# Antibody variants against a putative transcriptional regulator from Halobacteroidaceae

Target sequence: MKEKIEDTVPLLKALADERRLQIINLLSCGKMCVCDLTDNLEISQPNMSHHLKVLKNAGLIKATKRGKWVDYELDNERIKELQKNLDFMVTKQPHQPDLEKSNC

Starting antibody Fv, with heavy (HC) and light (LC) chains each numbered sequentially: VH: QVQLVQSGAEVKKPGSSVKVSCKASGGSFNRSDFSWVRQAPGQGLEYLGWIAPIDGSTKYNEKFKGRVTITADKSTSTAYMELSSLRSEDTAVYYCARNIQTPKGKDSEDYWGQGTMVTVSS VL: DVVMTQSPLSLPVTLGQPASISCRSSQSLVDKDGINQLYWFQQRPGQSPRRLIYKASNRDSGVPDRFSGSGSGTDFTLKISRVEAEDVGVYYCMQAIQEIETFGQGTKLEIK

Computed backbone of the complex, before any changes:
């Protein structure tokens, strides 16, 4: 449980930005270079590079060279791990202690 | 209409530098990379290097050992190539080439400038 | 570095006959996505180069269908099904598997 929370926090921090969520949504359509992302989003190139670095450092996207260009894509395995961790955290567990102090 | 217009012919002395410009019109500058290729008289094509203006990435042919500098000015849609420490062997026609990527890099469009003759003689 | 070798270097052809140009690379030109990073260019006398074929087999817009590219890995061919007078010039293959591209030596096509 504690390890799942620690693993999840950096991913959530990286996603806690409107522009980074827009980037994630665009990349669900497949690989895109900075030029493709810039054509679809009102984000300057320096800001785009920053957002891509934040997402990449969190492991949510990966970069692949295509000749002179860099293509970005979702790390689908990492995304699925986040989804599973969130589901686990909000699903009642058989051995979870009863929290008598709360009236839920 | 995409066009690439290069600066005019130059005659230079050994040891000097030359800077060739390549003005692009039409097409997406942000989707473009610009390459420089030279051709000595009666010889084949030799690749010098390239720039991707969107992020400023450059790469140079190591044969030139830092004598080549490639830049781009987005505000004027112009790419530049500067070759320093000129030698007689650098006498050639210098071409700029522009490659414009379609969405997701599926296809591309390839355009070439008219060439710039650079003559290096004493 | 990837070495590109063309043959023949001189190709005299009778008007209306087919022509074939070979290009071999010292290393595979297949990228991580399975794409052959091999390109063909034409340079007519006194003109700038013009790309004919991209990614081994795809014709550029405006290139006549008598031009075709084939091959994969290290072995590539440019074919002209019926040579016309306007096809005179030098043909180059080029690899783009590395960040610095290299050209073959060129094949001079002439009408005999």
């Amino acid at each position: 449980m504690k390890e799942k929370i620690e693993d999840t926090v950096p991913l959530l921090k990286a996603l806690a930005d409107e522009r980074r969520l827009q980037i994630i949504n665009l990349l669900s359509c497949g690989k895109m270079c900075v030029c493709d992302l810039t054509d679809n989003l009102e984000i300057s190139q320096p800001n785009m590079s920053h957002h891509l670095k934040v997402l990449k450092n969190a492991g949510l996207i990966k970069a692949t060279k295509r000749g002179k260009w860099v293509d970005y894509e979702l790390d689908n395995e990492r995304i699925k791990e986040l989804q599973k961790n969130l589901d686990f955290m909000v699903t009642k567990q058989p051995h979870q202690p009863d929290l008598e102090k709360s009236n839920c | 209409q995409v066009q690439l217009v290069q600066s005019g012919a130059e005659v230079k002395k050994p040891g000097s530098s030359v800077k060739v410009s390549c003005k692009a019109s039409g097409g997406s500058f942000n989707r473009s990379d610009f390459s420089w290729v030279r051709q000595a008289p009666g010889q084949g094509l030799e690749y010098l290097g390239w720039i991707a203006p969107i992020d400023g990435s450059t790469k140079y042919n190591e044969k030139f050992k830092g004598r080549v500098t490639i830049t781009a000015d987005k505000s004027t849609s112009t790419a530049y190539m500067e070759l320093s420490s000129l030698r007689s062997e650098d006498t050639a026609v210098y071409y700029c080439a522009r490659n414009i990527q379609t969405p997701k890099g599926k296809d591309s469009e390839d355009y070439w400038g008219q060439g710039t003759m650079v003559t290096v003689s004493s | 570095d990837v070495v590109m070798t063309q043959s023949p270097l001189s190709l005299p052809v009778t008007l209306g006959q087919p022509a074939s140009i070979s290009c071999r690379s010292s290393q595979s030109l297949v990228d991580k996505d399975g794409i052959n990073q091999l390109y063909w260019f034409q340079q007519r006398p006194g003109q700038s180069p013009r790309r004919l074929i991209y990614k081994a087999s795809n014709r550029d817009s405006g290139v006549p269908d008598r031009f075709s590219g084939s091959g994969s890995g290290t072995d590539f061919t440019l074919k002209i099904s019926r040579v016309e007078a306007e096809d005179v010039g030098v043909y180059y293959c080029m690899q783009a598997i590395q960040e610095i591209e290299t050209f073959g030596q060129g094949t001079k096509l002439e009408i005999k």

All structures and binding outcomes here are computed predictions, and none comes from an experiment.

## HC R31K, HC K104R and LC K32R

Q: What follows from exchanging arginine and lysine through HC R31K, HC K104R and LC K32R?

A: The mutant is predicted to bind more weakly than the start. Originally, HC Arg31 in CDR-H1 rests against target Cys35 and forms salt bridges with Asp36 and Asp39. HC Lys104 hydrogen-bonds to target Cys29 and Asp36, while LC Lys32 has no stable partner. Every charge is preserved, yet the mutant cannot be placed reliably.

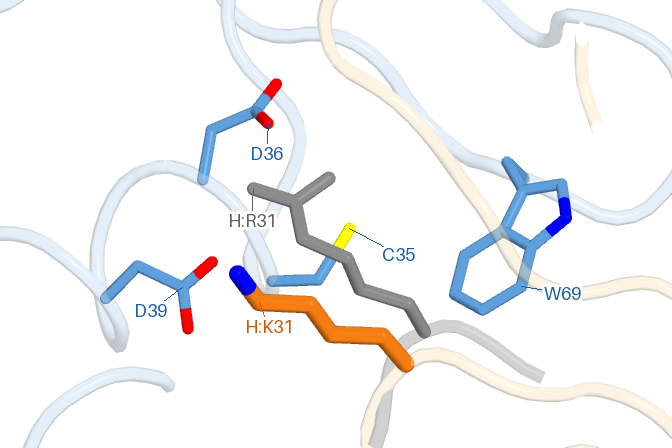
HC R31K overlaid on the earlier pose, with the old side chain gray, the new one orange, and target Cys35, Asp36, Asp39 and Trp69 blue. In every panel, a dashed line is a polar contact in that particular model; the text follows the consensus of the predictions, so the two can differ.

## HC R31S

Q: How does the starting design respond to HC R31S alone?

A: Predicted binding weakens. The new pose is uncertain, but serine is short and neutral, so it probably cannot replace arginine's salt bridges to the target helix carrying Asp36 and Asp39.

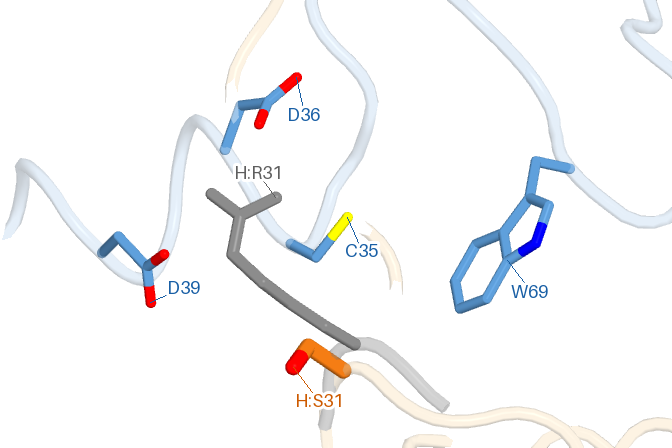
HC R31S overlaid on the earlier pose, near target Cys35, Asp36 and Asp39.

## HC W50D

Q: What does HC W50D, an acid replacing an aromatic residue in CDR-H2, do?

A: It is predicted to bind more weakly than the start. HC Trp50 lies against target Lys68. Aspartate could in principle pair with that lysine, but no dependable pose emerges, suggesting that the ring's broad surface matters more than added charge.

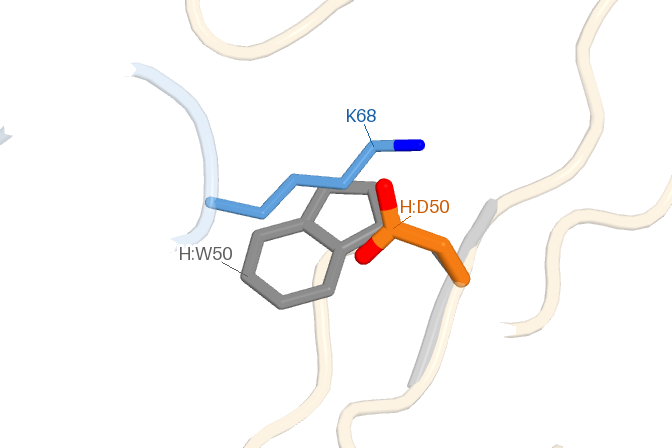
HC W50D overlaid on the earlier pose, beside target Lys68.

## HC S32Y, HC D55Y and LC K32R

Q: How do the larger side chains of HC S32Y, HC D55Y and LC K32R fare?

A: Weaker binding is predicted, so the start stays. HC Ser32 only grazes target Trp69, HC Asp55 grazes target Gln45, and LC Lys32 has no lasting contact. With the mutant's placement unresolved, these sparse contacts do not explain the result.

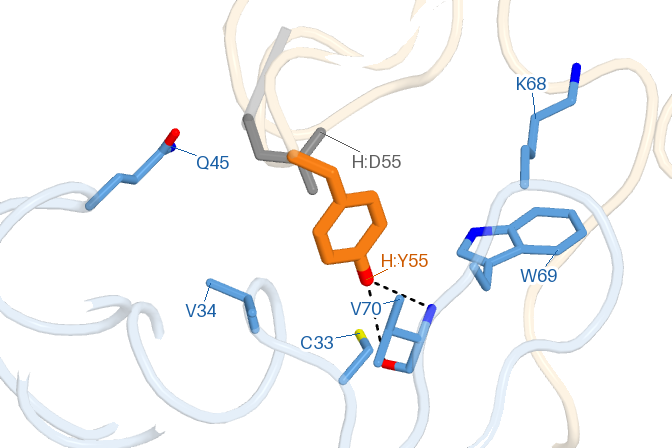
HC D55Y among target Val34, Gln45, Trp69 and Val70.

## HC S32I, HC D33W and LC E99Y

Q: What happens when HC S32I, HC D33W and LC E99Y make the loops more hydrophobic?

A: This mutant is expected to bind more weakly than the start, and has no trustworthy pose. It removes the salt bridges from HC Asp33 to target Lys68 and from LC Glu99 to target Lys65. Lost charge or added bulk could be responsible.

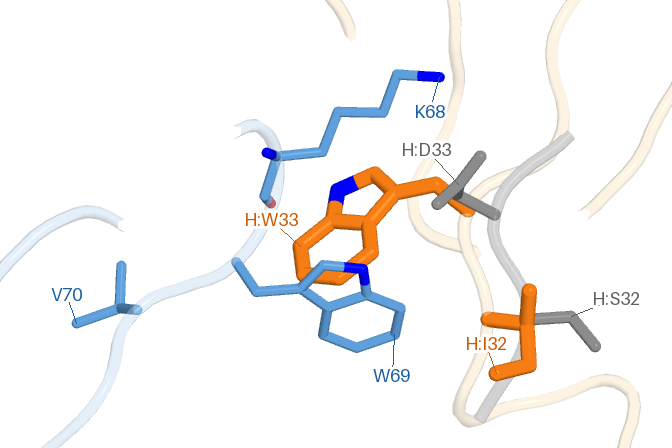
HC D33W and S32I overlaid on the earlier pose, with target Lys68, Trp69 and Val70.

## HC W50E, HC I54N and HC G105W

Q: Where do HC W50E, I54N and G105W rank against the start?

A: They rank lower, with weaker predicted binding and an unsettled pose. HC Trp50 normally meets target Lys68, and HC Ile54 covers target Val34, Cys35 and Trp69. Polar replacements plausibly spoil that packing, while tryptophan may crowd the spot where HC Gly105 skims target Arg66.

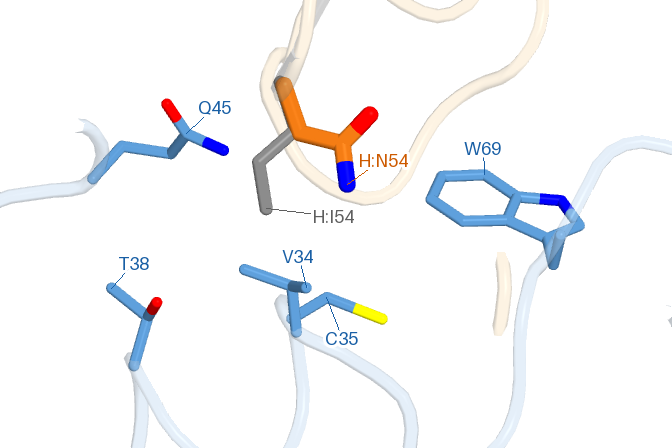
HC I54N overlaid on the earlier pose, by target Val34, Cys35 and Trp69.

## HC S35D, HC W50R and HC K104R

Q: What is the effect of combining HC S35D, W50R and K104R?

A: Binding is predicted to be weaker, leaving the start as the best design so far. There, HC Ser35 hydrogen-bonds to target Lys68, and HC Lys104 to target Cys29 and Asp36. Replacing HC Trp50 with arginine might repel Lys68, though the new geometry is too uncertain to tell.

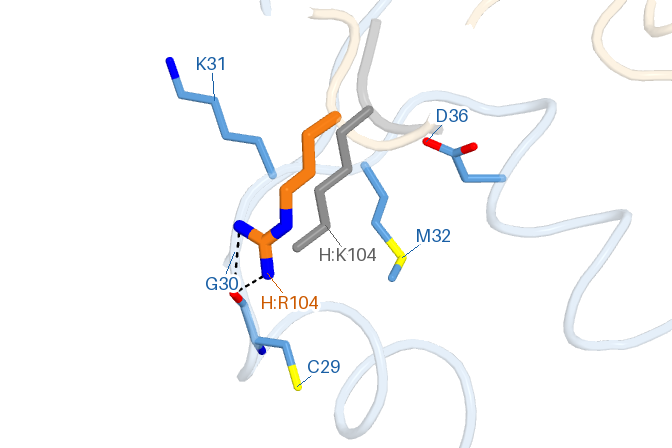
HC K104R near target Cys29, Lys31 and Asp36.

## HC D33F

Q: How does HC D33F, trading a CDR-H1 acid for a ring, affect the design?

A: The mutant is predicted to bind more tightly and becomes the best design so far. Phenylalanine gives up the salt bridge to target Lys68 but lies against both Lys68 and Trp69. HC Asn99 now engages those residues too, and HC Gln101 reaches target Cys33. HC Ser35 and Tyr47 lose their hydrogen bonds to Lys68, and HC Ile54 leaves Trp69. The new contacts apparently outweigh the losses in this setting.

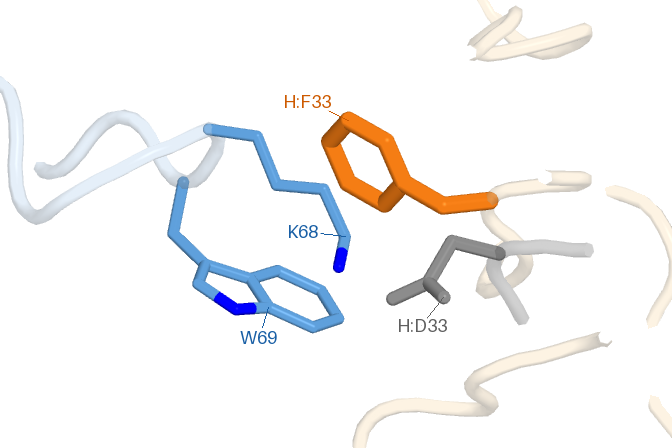
HC D33F beside target Lys68 and Trp69.

## HC R31K

Q: With HC Phe33 carried forward, what does HC R31K do by itself?

A: It weakens predicted binding and leaves no reliable pose. Since lysine keeps the charge, arginine's flat, forked guanidinium group is probably what suits target Asp36 and Asp39.

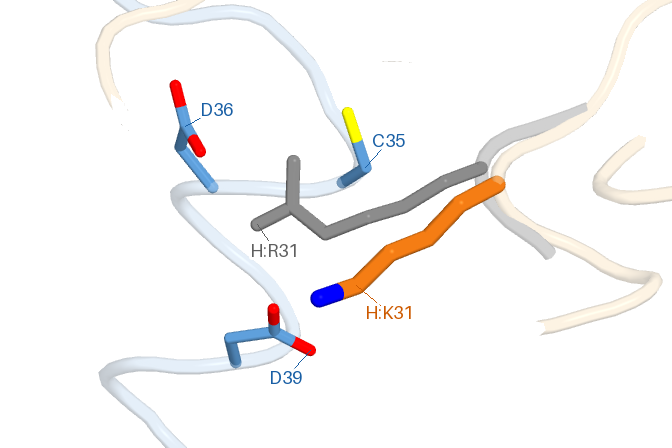
HC R31K overlaid on the earlier pose, facing target Cys35, Asp36 and Asp39.

## HC S108R

Q: What comes of adding positive charge to CDR-H3 with HC S108R?

A: The mutant is predicted to bind more weakly than the best design so far. Arginine keeps serine's contact with target Trp69 but sits near target Arg66, where repulsion is likely. HC Ser35 and Tyr47 regain their bonds to target Lys68, but the HC Lys104 backbone loses its bond to target Asp36.

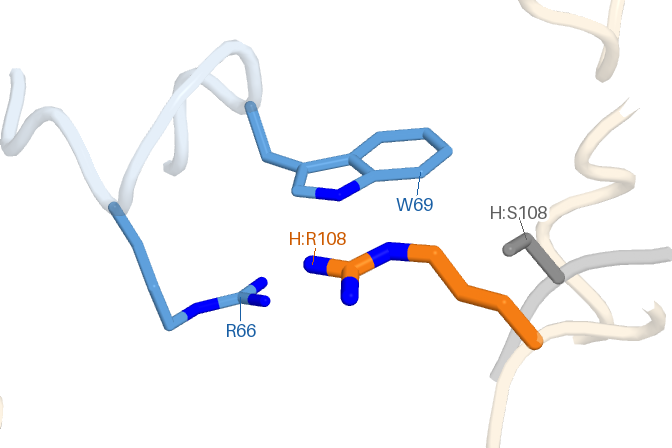
HC S108R with target Arg66 and Trp69.

## HC S35G, HC N99Y and HC S108T

Q: How do HC S35G, N99Y and S108T compare with the best design so far?

A: Computed binding is weaker. Beforehand, HC Asn99 hydrogen-bonds to target Lys68 and joins HC Ser108 against target Trp69, while HC Ser35 only brushes Lys68. Larger residues may crowd Trp69, but no firm pose shows this.

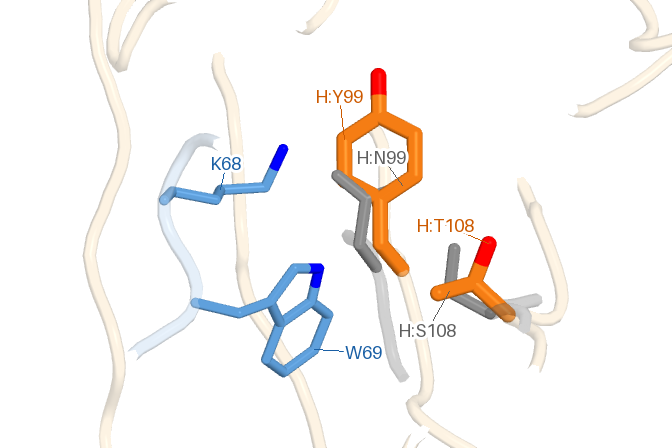
HC N99Y and S108T near target Lys68 and Trp69.

## HC F33Q, HC I54Y and LC K32N

Q: What results from HC F33Q, HC I54Y and LC K32N together?

A: The mutant is expected to bind more weakly and is set aside. Each change replaces a packed residue: HC Phe33 on target Lys68 and Trp69, HC Ile54 on target Val34, Cys35 and Gln45, and LC Lys32 on target Thr64. The new contacts are uncertain, and any of these changes could matter.

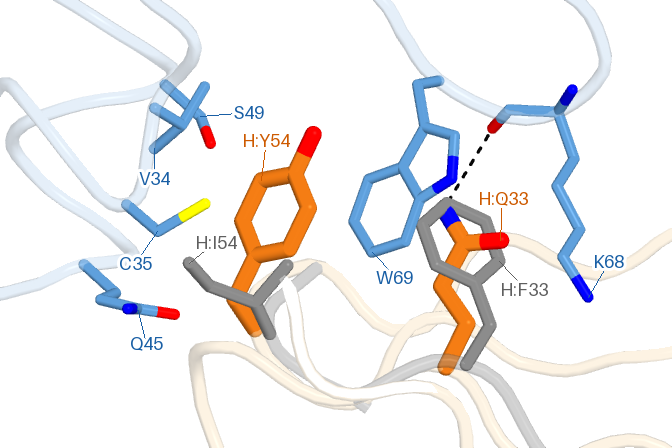
HC I54Y and F33Q among target Val34, Cys35, Gln45, Lys68 and Trp69.

## HC F33I

Q: Does HC F33I, from aromatic to branched aliphatic, make a difference?

A: Predicted binding is about the same, so HC Phe33 stays. Isoleucine also touches target Lys68 and Trp69, suggesting that a ring is unnecessary. HC Ser35 and Asn99 gain contact with Lys68, while HC Ser108 parts from Trp69.

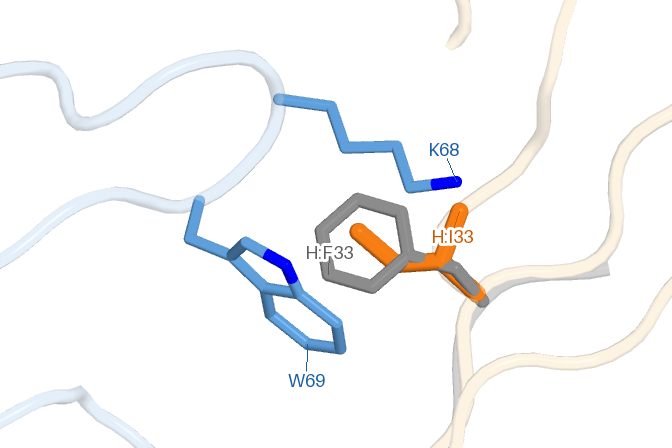
HC F33I next to target Lys68 and Trp69.

## HC R31K, LC K32D and LC Q98T

Q: How does HC R31K fare alongside LC K32D and LC Q98T?

A: This mutant is predicted to bind far more weakly than the best design so far, and its pose is unclear. Besides replacing the salt-bridging HC Arg31, it alters LC Lys32, which rests on target Thor64, and LC Gln98, which skims target Gly67 and Lys68. HC R31K alone costs less, so the LC changes probably add to the loss.

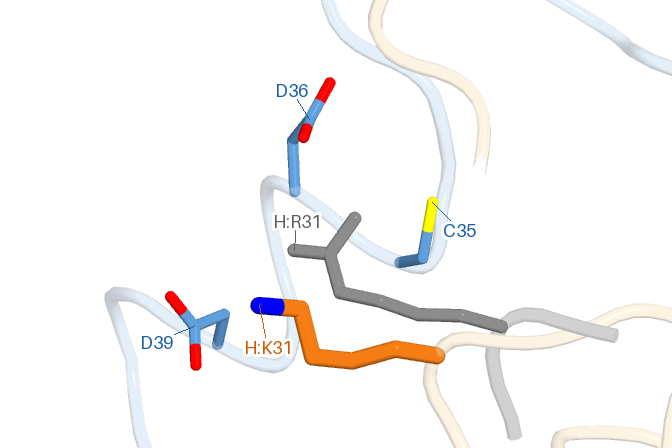
HC R31K with target Cys35, Asp36 and Asp39.

## HC A52V, HC K104R and LC K32H

Q: What do HC A52V, HC K104R and LC K32H do in combination?

A: Tighter binding is predicted, and all three are carried forward. In CDR-H2, HC Val52 reaches target Lys68 and Trp69, where alanine has no steady contact. HC Arg104 keeps the backbone bond to target Asp36, leans on target Cys29 and hydrogen-bonds to its backbone. LC His32 leaves target Thr64 and just brushes Lys65.

The pose also shifts: HC Gln101 trades target Cys33 for a hydrogen bond to Arg66, and HC Asn99 releases target Lys68 and Trp69. Valine's bulk and arginine's reach may both help, but neither is tested alone.

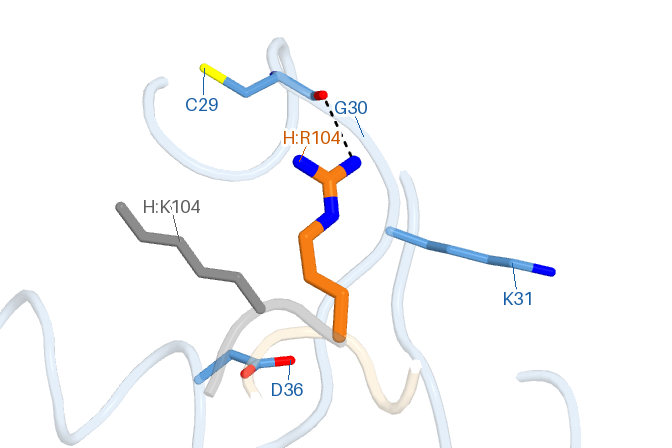
HC K104R beside target Cys29, Gly30, Lys31 and Asp36.

## HC F33D, HC S57E and LC H32K

Q: What if HC F33D and LC H32K restore starting residues while HC S57E adds an acid?

A: The mutant is predicted to bind more tightly, making it the best design so far. HC Asp33 keeps phenylalanine's contacts with target Lys68 and Trp69 and adds a hydrogen bond to Trp69. LC Lys32 bonds to the backbone of target Lys65, despite nearing the like-charged target Lys31. HC Glu57 has no stable contact, whereas serine grazes Lys68. HC Tyr47 regains target Lys68, and HC Ile54 regains target Trp69.

The preference at HC position 33 may depend on neighbours such as HC Val52, or the accompanying changes may supply the gain.

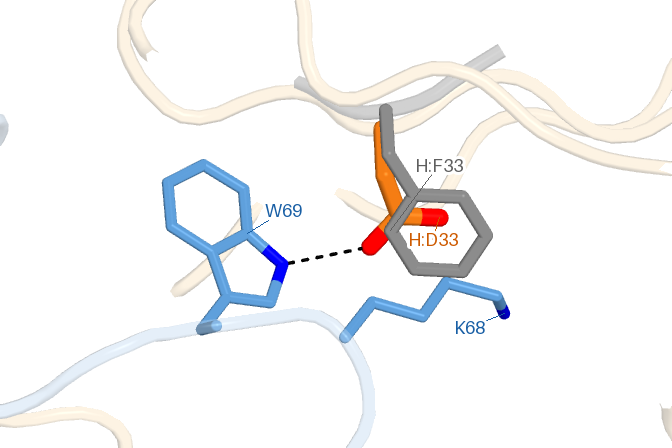
HC F33D against target Lys68 and Trp69.

## HC D55M

Q: How does this design respond to HC D55M in CDR-H2?

A: Predicted binding tightens, and the change is kept. Aspartate only skirts target Val34, Trp69 and Val70, whereas methionine settles onto Trp69 and Val70. A flexible, nonpolar side chain likely suits this hydrophobic patch better. Next to it, HC Ile54 exchanges target Cys35 for Thr38.

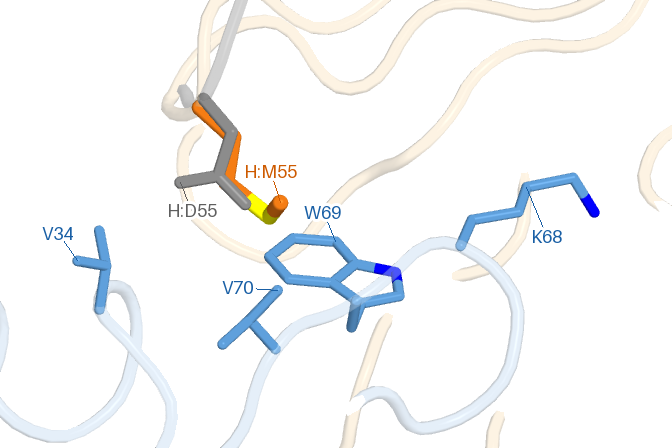
HC D55M among target Val34, Lys68, Trp69 and Val70.

## HC M55N, HC R104H and HC G105D

Q: What happens with HC M55N, R104H and G105D?

A: The mutant is predicted to bind more weakly and is not kept. HC Asn55 loses methionine's hold on target Trp69 and Val70, merely brushing Gln45. HC His104 loses the bonds to target Cys29 and Asp36, and HC Asp105 lacks glycine's faint contact with Asp36 and Arg66. HC Lys106 now presses against the like-charged target Arg66. Each could contribute.

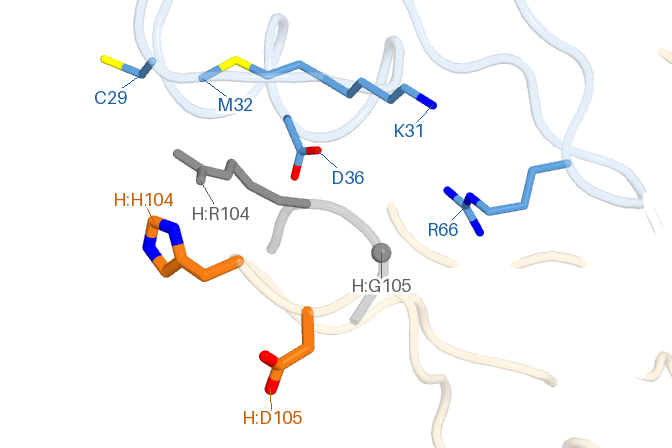
HC R104H and G105D near target Cys29, Asp36 and Arg66.

## The overall best design

The best design is the mutant produced by HC D55M: VH: QVQLVQSGAEVKKPGSSVKVSCKASGGSFNRSDFSWVRQAPGQGLEYLGWIVPIMGETKYNEKFKGRVTITADKSTSTAYMELSSLRSEDTAVYYCARNIQTPRGKDSEDYWGQGTMVTVSS VL: DVVMTQSPLSLPVTLGQPASISCRSSQSLVDKDGINQLYWFQQRPGQSPRRLIYKASNRDSGVPDRFSGSGSGTDFTLKISRVEAEDVGVYYCMQAIQEIETFGQGTKLEIK

It differs from the start by HC A52V, D55M, S57E and K104R. It is predicted to bind far more tightly than the start, with moderate confidence in the modelled interface.

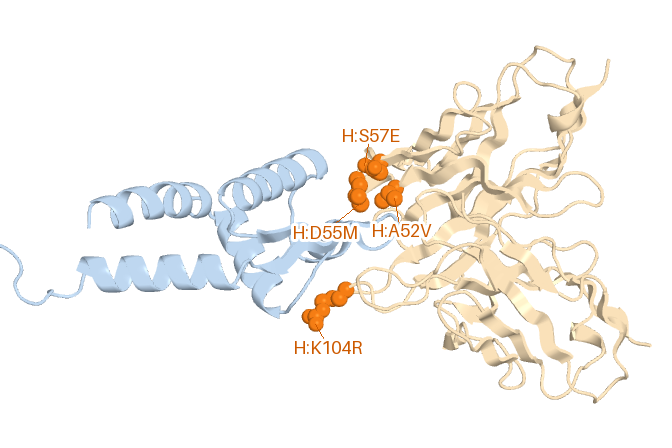
The whole final complex, with the target pale blue, the binder pale orange and side chains that differ from the start as orange spheres.

## What this target wants from a binder

The predictions favor nonpolar packing around target Lys68, Trp69, Val70 and Val34, supplied by HC Trp50, Val52, Ile54 and Met55. HC position 33 needs to meet Lys68 and Trp69, which aspartate, phenylalanine or isoleucine can do, depending on the surroundings.

They also favor specific polar partners, most clearly arginine at HC position 31 for target Asp36 and Asp39. With less direct support, HC Arg104 bonds to target Cys29 and Asp36, HC Gln101 to target Arg66, LC Lys32 to the target Lys65 backbone, and LC Glu101 to target Lys68.

They disfavor lysine or serine at HC position 31, an acid in place of HC Trp50, and added positive charge near target Arg66. Polar replacements at HC positions 54 and 55 also fare poorly, although these appear only alongside other changes.